Scientist: A tyrosine on a helix marks the site this nanobody addresses, on a glyoxalase/fosfomycin resistance/dioxygenase domain-containing protein from Kurthia. Numbering runs sequentially along each chain, without an antibody scheme.

The target is: MSPMQNSEKEILVSDLELSVDYYSTILGIQGEGSKFVDEKKKFVIHLKQATDVTEIHPKKLQPELYVCVDTVEELYSMYLTYRNNGALFAFNPRDTYEEGIRFKEFAIRDLDGYVIAFKTTLSKENQAVH

The starting binder is: EVQLVESGGGLVQPGGSLRLSCTASGMISEIFAMGWYRQAPGNQRELAATIFDDGSTDYADSVKGRFTISRDKNTVYLQMNSLKPEDTAVYYCHLLIAKTPYSVASYWGQGTQVTVSS

Predicted starting complex, target first:
């Protein structure tokens, strides 16, 4: 299965109404009911009510999603938007490193501890100044 | 209209210190962040340090422990201690303002030369 095609993720949450409100109003992700669509990143999130708290398994060591952002200015604009909306943050913008590659990255979390990270990679286009 | 005025650059011996300052003026609404990028000849411009409106900071690994960024209203300072020849570069003031609750605009200073040489 190609990761860039038919990307759908099901997230089990403790309180569906609160999570739907959080995703739609605080995170500003377009949605209908409990289905949230990020058309730019081409993925779909389905929020579903967990029947038991033991079904809620946010990853401990990594985000549920990585969202690549084209420029540092776009990254900071997204950060400002989420901060002004009152989003919960796993961490604020900082340099991170992965396999020797430098990123500017921040991460938000939802009400059950699921993490979405936003990052921009240093590339020839992002690094060039003329 | 936004203007950035940098000062504090110059020539210093290895191990020395310099303090850069940059004052933002003009039609400045809400400053989101101020900071410094640097560019040595033949290299790409890179972050040195940024300070955000909430007081949090972001430093390049190469300057951590030696540089300290601080801000007073519309003026940002970079205290550069234990300077090394590798710190030689043009240092550019960088301003991020919140134009709206959803967008950030950036502005750059003209640069100030820092030269570390024996």
């Amino acid at each position: 299965m190609s990761p860039m095609q038919n990307s759908e993720k099901e997230i089990l949450v403790s309180d569906l109404e609160l999570s739907v409100d959080y995703y739609s109003t605080i995170l500003g992700i377009q949605g209908e009911g409990s289905k949230f669509v990020d058309e730019k990143k081409k993925f779909v999130i389905h929020l579903k009510q967990a029947t038991d708290v033991t079904e809620i398994h946010p990853k401990k060591l990594q985000p549920e999603l990585y969202v690549c952002v084209d420029t540092v200015e776009e990254l900071y604009s997204m950060y400002l938007t989420y901060r002004n909306n009152g989003a919960l943050f796993a961490f604020n913008p900082r340099d991170t490193y992965e396999e020797g590659i430098r990123f500017k990255e921040f991460a938000i979390r939802d009400l059950d501890g699921y993490v979405i990270a936003f990052k921009t990679t240093l590339s020839k286009e992002n690094q060039a100044v003329h | 209209e936004v203007q950035l005025v940098e000062s504090g650059g110059g020539l210093v011996q290895p191990g020395g210190s310099l303090r850069l300052s940059c004052t933002a003026s003009g039609m400045i609404s809400e400053i989101f962040a101020m900071g410094w990028y640097r560019q040595a000849p033949g290299n790409q411009r890179e972050l040195a340090a940024t300070i955000f409106d909430d007081g949090s900071t972001d430093y390049a690994d190469s300057v951590k422990g030696r540089f300290t960024i601080s801000r007073d209203k519309n003026t940002v300072y970079l205290q550069m201690n234990s300077l090394k020849p590798e710190d030689t570069a043009v240092y550019y003031c960088h301003l991020l303002i919140a134009k709206t609750p959803y967008s950030v605009a950036s502005y750059w200073g003209q640069g100030t030369q820092v030269t570390v040489s024996s």

How do they meet?

Colleague: The structures and effects here are all computed predictions, with nothing measured. That tyrosine, target Y76, contacts binder F32 in CDR1, F52 in CDR2, and L96 and V104 in CDR3. Binder D53 and D58 form salt bridges with target R83 and K104, respectively.

Scientist: Is the binder mutant with S103→K and V104→F a gain, a loss, or neutral for binding?

Colleague: A predicted loss. Binder V104 rests against target Y76, S77 and L80, with a backbone hydrogen bond to S77, while binder S103 only grazes that helix. Phenylalanine may be too bulky there, but the mutant has no reliable placement to inspect. The start remains the working design.

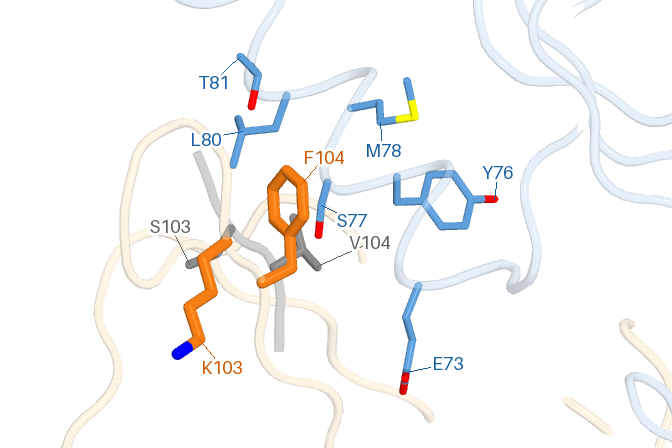
V104→F and S103→K are overlaid on the earlier pose near target Y76, S77 and L80, with old side chains gray, new ones orange and target residues blue. Dashes in these pictures mark polar contacts in a single prediction; the text counts only contacts that most of the models share.

Scientist: Would L96→T with V104→L hurt how this binder sticks?

Colleague: Yes, it's predicted to hurt. Both original CDR3 residues lie against target Y76. Threonine offers less nonpolar surface, and leucine is longer than valine, so either could spoil the fit. The new contacts are uncertain.

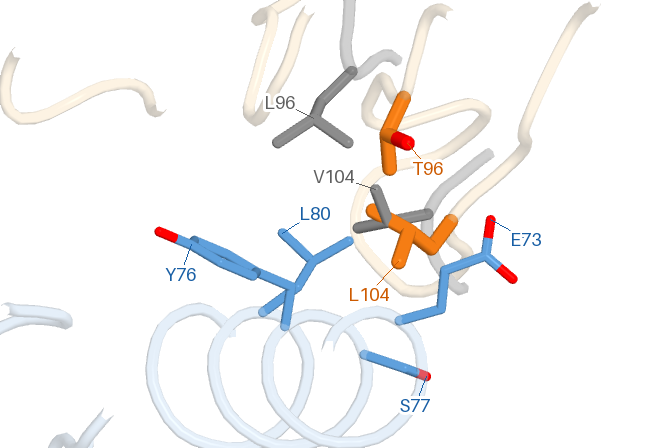
V104→L and L96→T appear beside target E73, Y76, S77 and L80.

Scientist: Which way do D58→K and V104→Y shift affinity?

Colleague: Downward, by prediction, and no dependable pose emerges. Binder D58 pairs with target K104, so lysine could turn attraction into repulsion. Tyrosine also puts a large ring where the compact valine meets the helix. Either could be responsible.

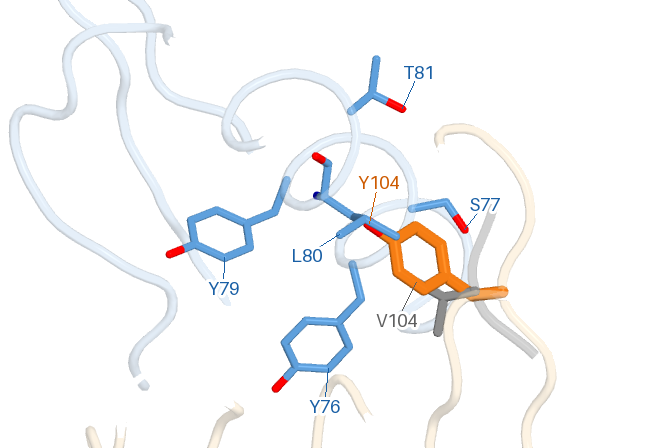
V104→Y is overlaid on the earlier pose near target Y76, S77 and L80.

Scientist: How would you label F32→L, S56→N and A98→P together: gain, loss, or neutral?

Colleague: A predicted gain, in a different pose. Binder F32 contacts target Y76, Y79, L80 and R83, whereas leucine keeps only Y76. However, binder N56 packs against and hydrogen-bonds to target D95, where serine has no steady partner, and binder P98 settles onto target L80, which alanine only brushes. A longer polar side chain and a rigid nonpolar ring plausibly suit those partners, though no mutation is isolated. All three enter the working design.

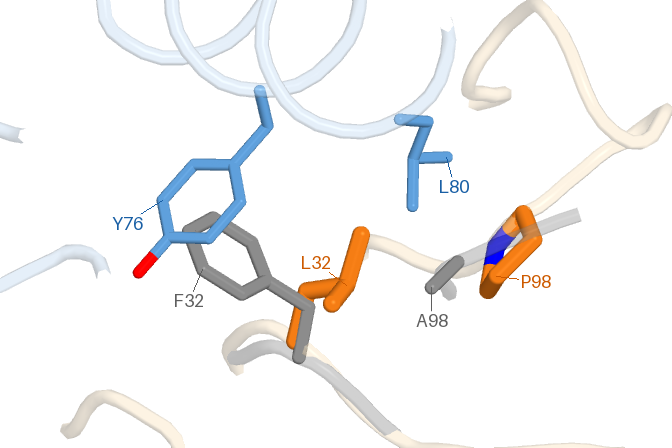
F32→L and A98→P appear near target Y76 and L80, with the old binder overlaid on the new pose.

Scientist: Would E30→V, N56→Y and S106→P weaken its hold?

Colleague: Yes, they're expected to, and the pose shifts. Binder E30, in CDR1, loses its salt bridge to target R83. Binder Y56 leaves target D95 for N92 and the backbone of P93. Proline touches target E73 but cannot donate serine's hydrogen bond. The new contacts seem a poor trade for three interactions with charged residues.

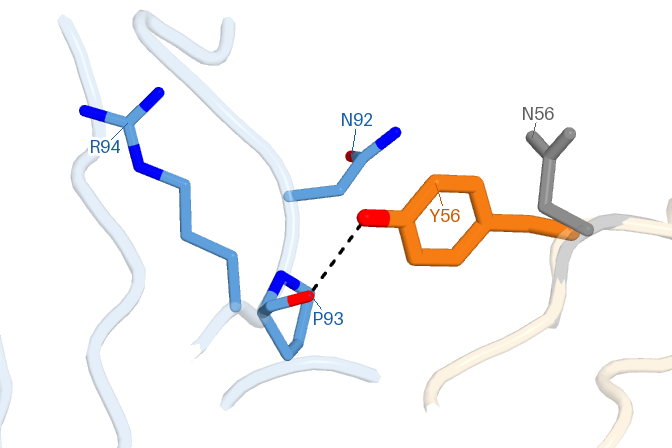
N56→Y appears near target N92, P93 and R94, with the old binder overlaid on the new pose.

Scientist: Predict the direction of affinity with D54→W and D58→Y.

Colleague: Sharply downward in the model, with no trustworthy placement. In the working design, binder D54 forms a salt bridge with target K104, despite the like charge of D95 nearby. Binder D58 now pairs with target R102, packs against L122 and S123, and hydrogen-bonds to both the backbone and side chain of S123. Bulky neutral rings probably cannot replace these CDR2 acids.

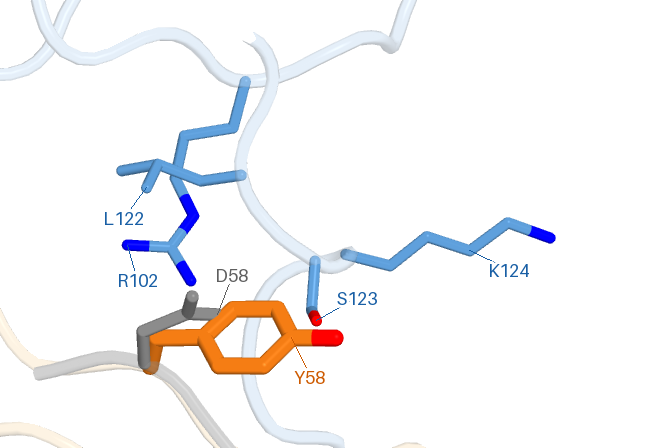
D58→Y is overlaid on the earlier pose near target R102, L122, S123 and K124.

Scientist: Gain, loss, or neutral for N56→V with T100→M?

Colleague: A large predicted loss. Valine's side chain cannot reproduce the hydrogen bond from binder N56 to target D95. Binder T100 hardly reaches target L80, but a longer methionine could disturb CDR3. Without a settled pose, the cause stays open.

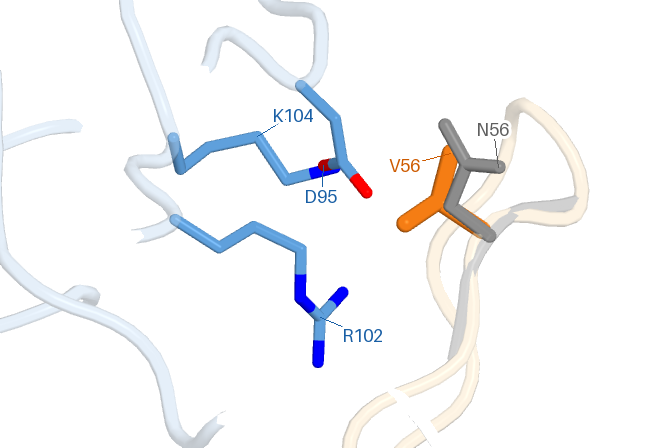
N56→V is overlaid on the earlier pose near target D95, R102 and K104.

Scientist: Would T100→Y with S106→T hurt binding?

Colleague: Yes, that's the prediction. Threonine keeps the hydroxyl group that binder S106 can offer target E73, but adds a methyl group. That branch, or the large tyrosine near target L80, might crowd the loop, although the mutant cannot be placed with confidence.

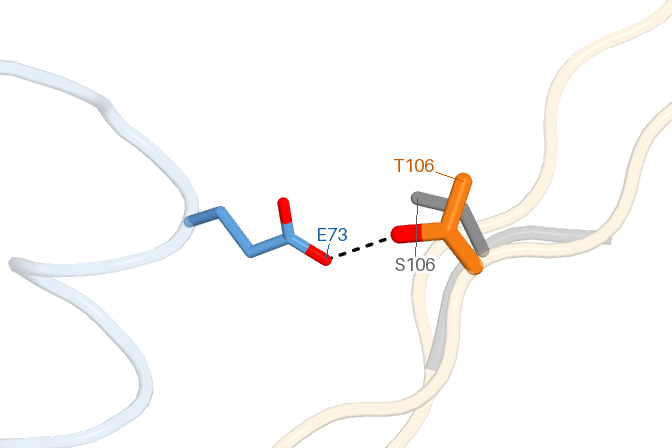
S106→T appears beside target E73.

Scientist: Where does affinity go with L32→W, D54→W and D58→N?

Colleague: Predicted affinity drops steeply, and the pose is unresolved. Asparagine resembles aspartate in shape but lacks its charge, so this mutant also removes both acids facing target R102 and K104. Tryptophan might additionally crowd target Y76, where binder L32 sits.

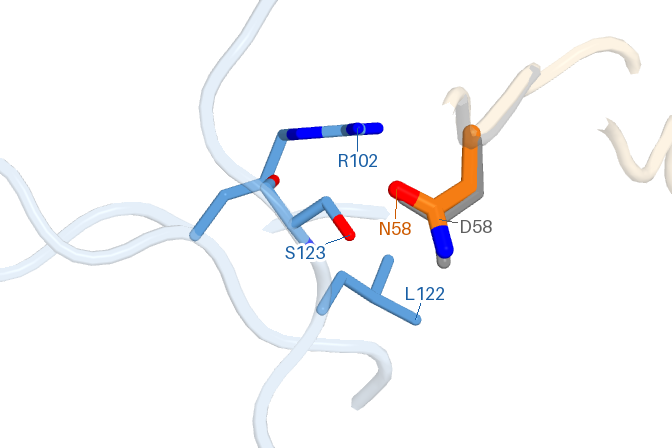
D58→N is overlaid on the earlier pose near target R102, L122 and S123.

Scientist: What label does H94→Y with K99→E get?

Colleague: A predicted gain, and both join the working design. Binder H94 scarcely reaches target E73, while the longer tyrosine hydrogen-bonds to it. Binder position 99 has no steady contact either way. Hydrogen bonds from binder S106 to target E73 and from the binder Y59 backbone to target S123 disappear. The new bond may help, but the charge reversal could also matter.

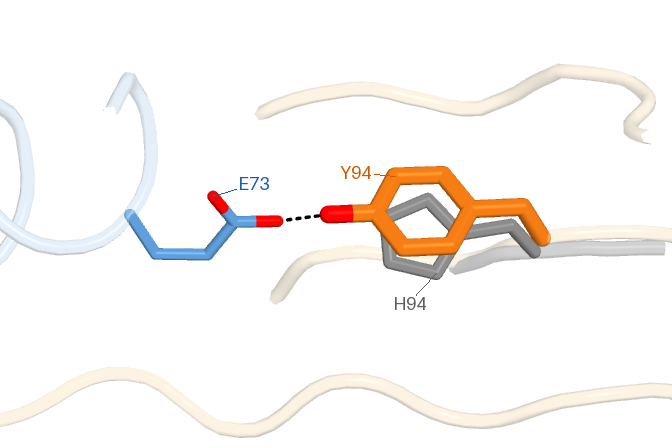
H94→Y appears beside target E73.

Scientist: Would L32→I with Y102→Q loosen the binder's grip?

Colleague: Yes, it's predicted to hurt badly. Isoleucine still contacts target Y76. In CDR3, binder Y102 lies against target T81 and N84 and hydrogen-bonds to N84, while glutamine retains only the backbone bond to T81. Binder D53 also loses a hydrogen bond to target Y76, so the damage may extend beyond the missing ring.

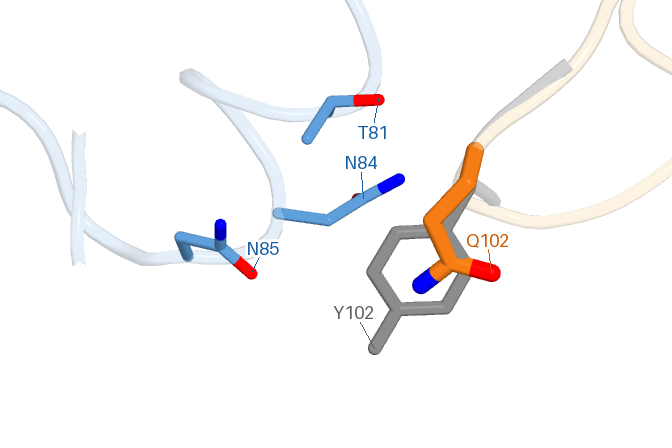
Y102→Q appears beside target T81, N84 and N85.

Scientist: In which direction does T57→I with Y102→Q move affinity?

Colleague: Downward, as computed. Binder position 57 keeps its hydrogen bond to target R102, which uses the binder's backbone. Glutamine packs against target T81 this time but again misses N84. Two losses sharing this mutation suggest that tyrosine's broad ring and hydroxyl suit this end of the helix, though neither isolates it.

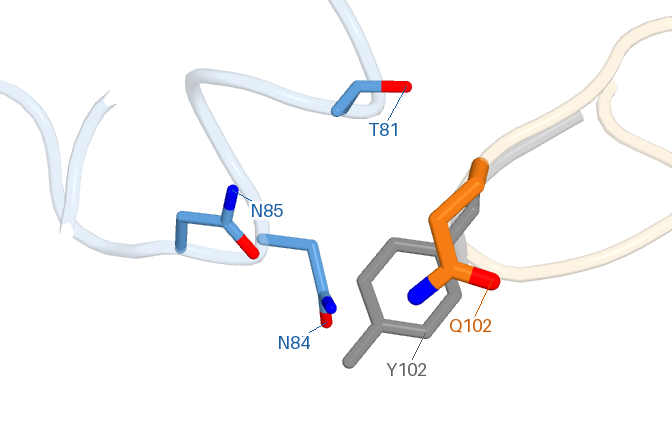
Y102→Q is shown with target T81, N84 and N85.

Scientist: Is Y94→H with V104→I a gain, a loss, or neutral?

Colleague: A predicted loss. Histidine gives up the hydrogen bond to target E73. Binder V104 here contacts target E73 and Y76, whereas isoleucine touches E73, S77 and L80. Its extra carbon may cost it the fit against Y76, but the two effects are entangled.

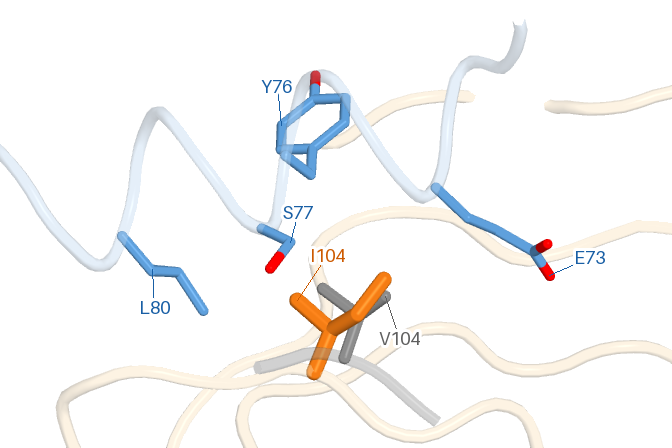
V104→I appears beside target E73, Y76, S77 and L80.

Scientist: Would D53→Q with Y59→Q hurt how it sticks?

Colleague: No, it's actually predicted to help, and the working design takes both. Binder Q53 loses aspartate's hydrogen bond to target Y76, and binder position 59 only skims target S123 before and after. Binder F52 gains packing against target L122. CDR2 may settle more favorably, but the mutated residues' own contacts don't explain the gain.

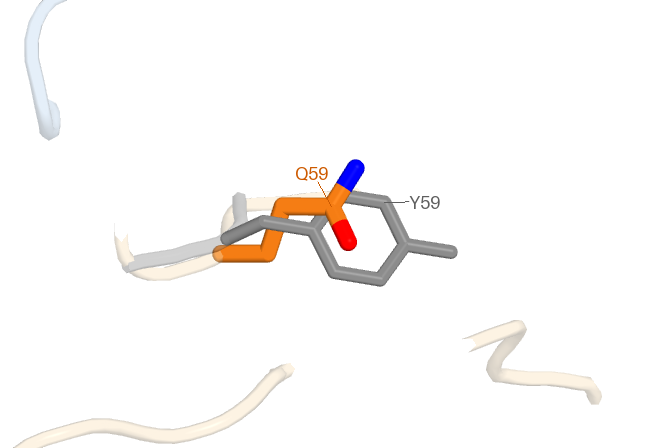
Y59→Q is shown with no target residue close enough to draw.

Scientist: Predict the affinity shift for E30→D, P101→F and S106→A.

Colleague: A large expected drop. Aspartate keeps the charge of binder E30 but is shorter, and the salt bridge to target R83 disappears. Phenylalanine trades proline's packing against target N84 for a backbone hydrogen bond, and alanine loses a faint contact with target E73. Elsewhere, binder D58 stops packing against target S123, and binder Y102 loses its hydrogen bond to target N84. These losses may add up.

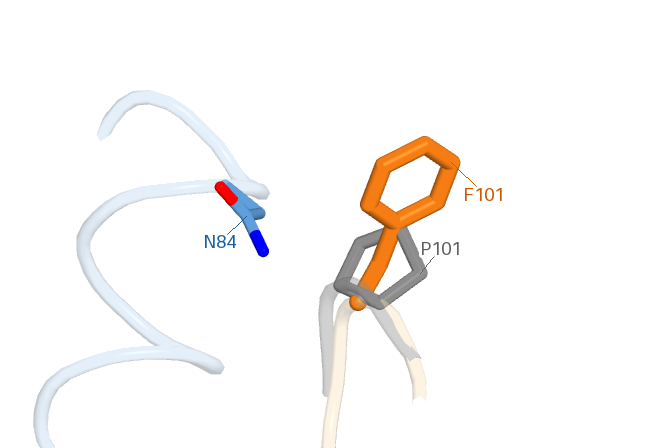
P101→F appears beside target N84.

Scientist: How would you classify D58→S with Q59→Y?

Colleague: As a large predicted loss. Serine only brushes target R102 and L122, giving up the salt bridge and both hydrogen bonds to S123. Binder position 59 goes from marginal contact to no steady one. Losing the acid is the likelier cause, though the restored tyrosine may contribute.

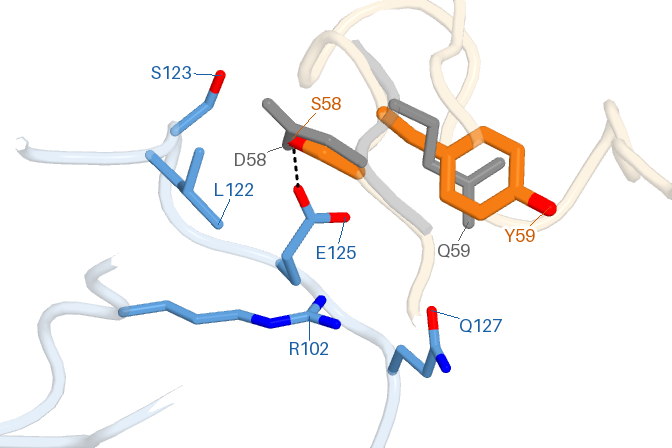
D58→S and Q59→Y appear near target R102, L122 and S123.

Scientist: Would N56→S with Y94→H harm binding?

Colleague: No, little effect is predicted, so the working design stays. Binder N56 at this stage only packs against target D95, while serine hydrogen-bonds to target D95 and K104. Histidine loses the bond to target E73, and binder V104 loses a contact with target S77. The changes may cancel, or each may matter little.

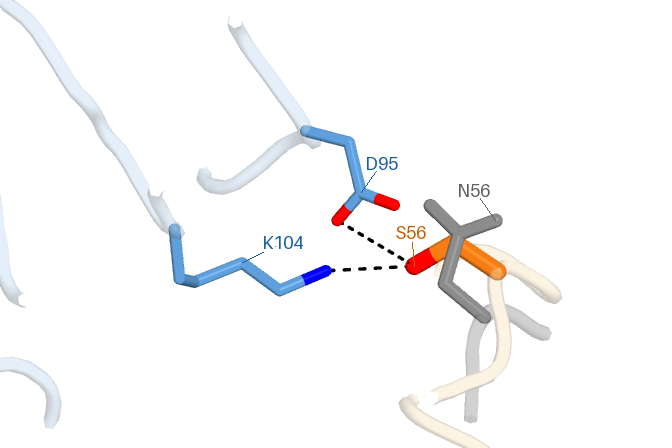
N56→S appears beside target D95 and K104.

Scientist: Which way do Y94→K and S106→K push affinity?

Colleague: Neither way; predicted affinity is about unchanged, and neither mutation is kept. Binder K94 replaces the hydrogen bond to target E73 with a salt bridge, and binder K106 packs against the same glutamate. However, binder L96 loses contact with target Y76, which may offset any benefit from pairing charges.

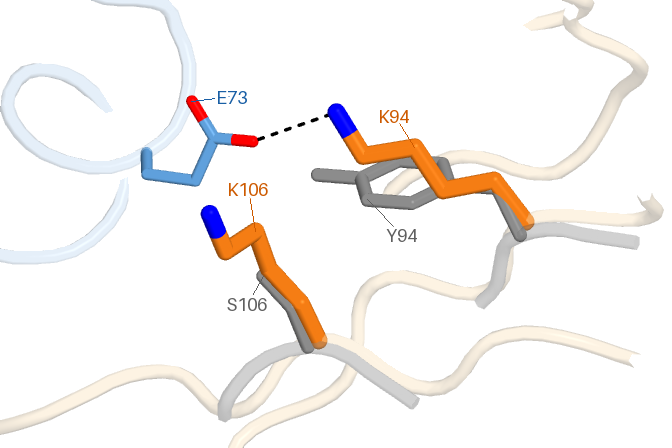
Y94→K and S106→K appear beside target E73.

Scientist: Which design comes out best overall?

Colleague: The one carrying F32→L, D53→Q, S56→N, Y59→Q, H94→Y, A98→P and K99→E. It is predicted to bind far better than the start, with moderate confidence in its modelled interface.

Its sequence is: EVQLVESGGGLVQPGGSLRLSCTASGMISEILAMGWYRQAPGNQRELAATIFQDGNTDQADSVKGRFTISRDKNTVYLQMNSLKPEDTAVYYCYLLIPETPYSVASYWGQGTQVTVSS

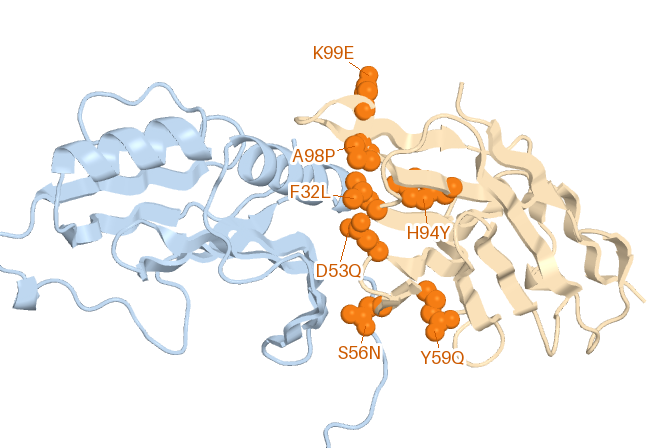
The whole final complex shows the target in pale blue, the binder in pale orange, and side chains that differ from the start as orange spheres.

Scientist: So what does this target want from a binder?

Colleague: The predictions favor nonpolar packing around target Y76, supplied by binder L32, F52, L96 and a compact V104. Further along the helix, they favor binder P98 against target L80, binder P101 against target N84, and an aromatic binder Y102 spanning target T81 and N84.

Around that patch, they favor acids that reach the target's positive charges: binder E30 to target R83, binder D54 to target K104, and especially binder D58 to target R102, with hydrogen bonds to target S123. A small polar residue at binder position 56 suits target D95, and a long hydrogen-bond donor at binder position 94 suits target E73.

Because the mutations come in groups, each preference is an inference. Still, the predictions argue against removing or shortening the binder's acids, enlarging its V104, replacing its Y102 with glutamine, or putting a nonpolar or aromatic side chain at its position 56.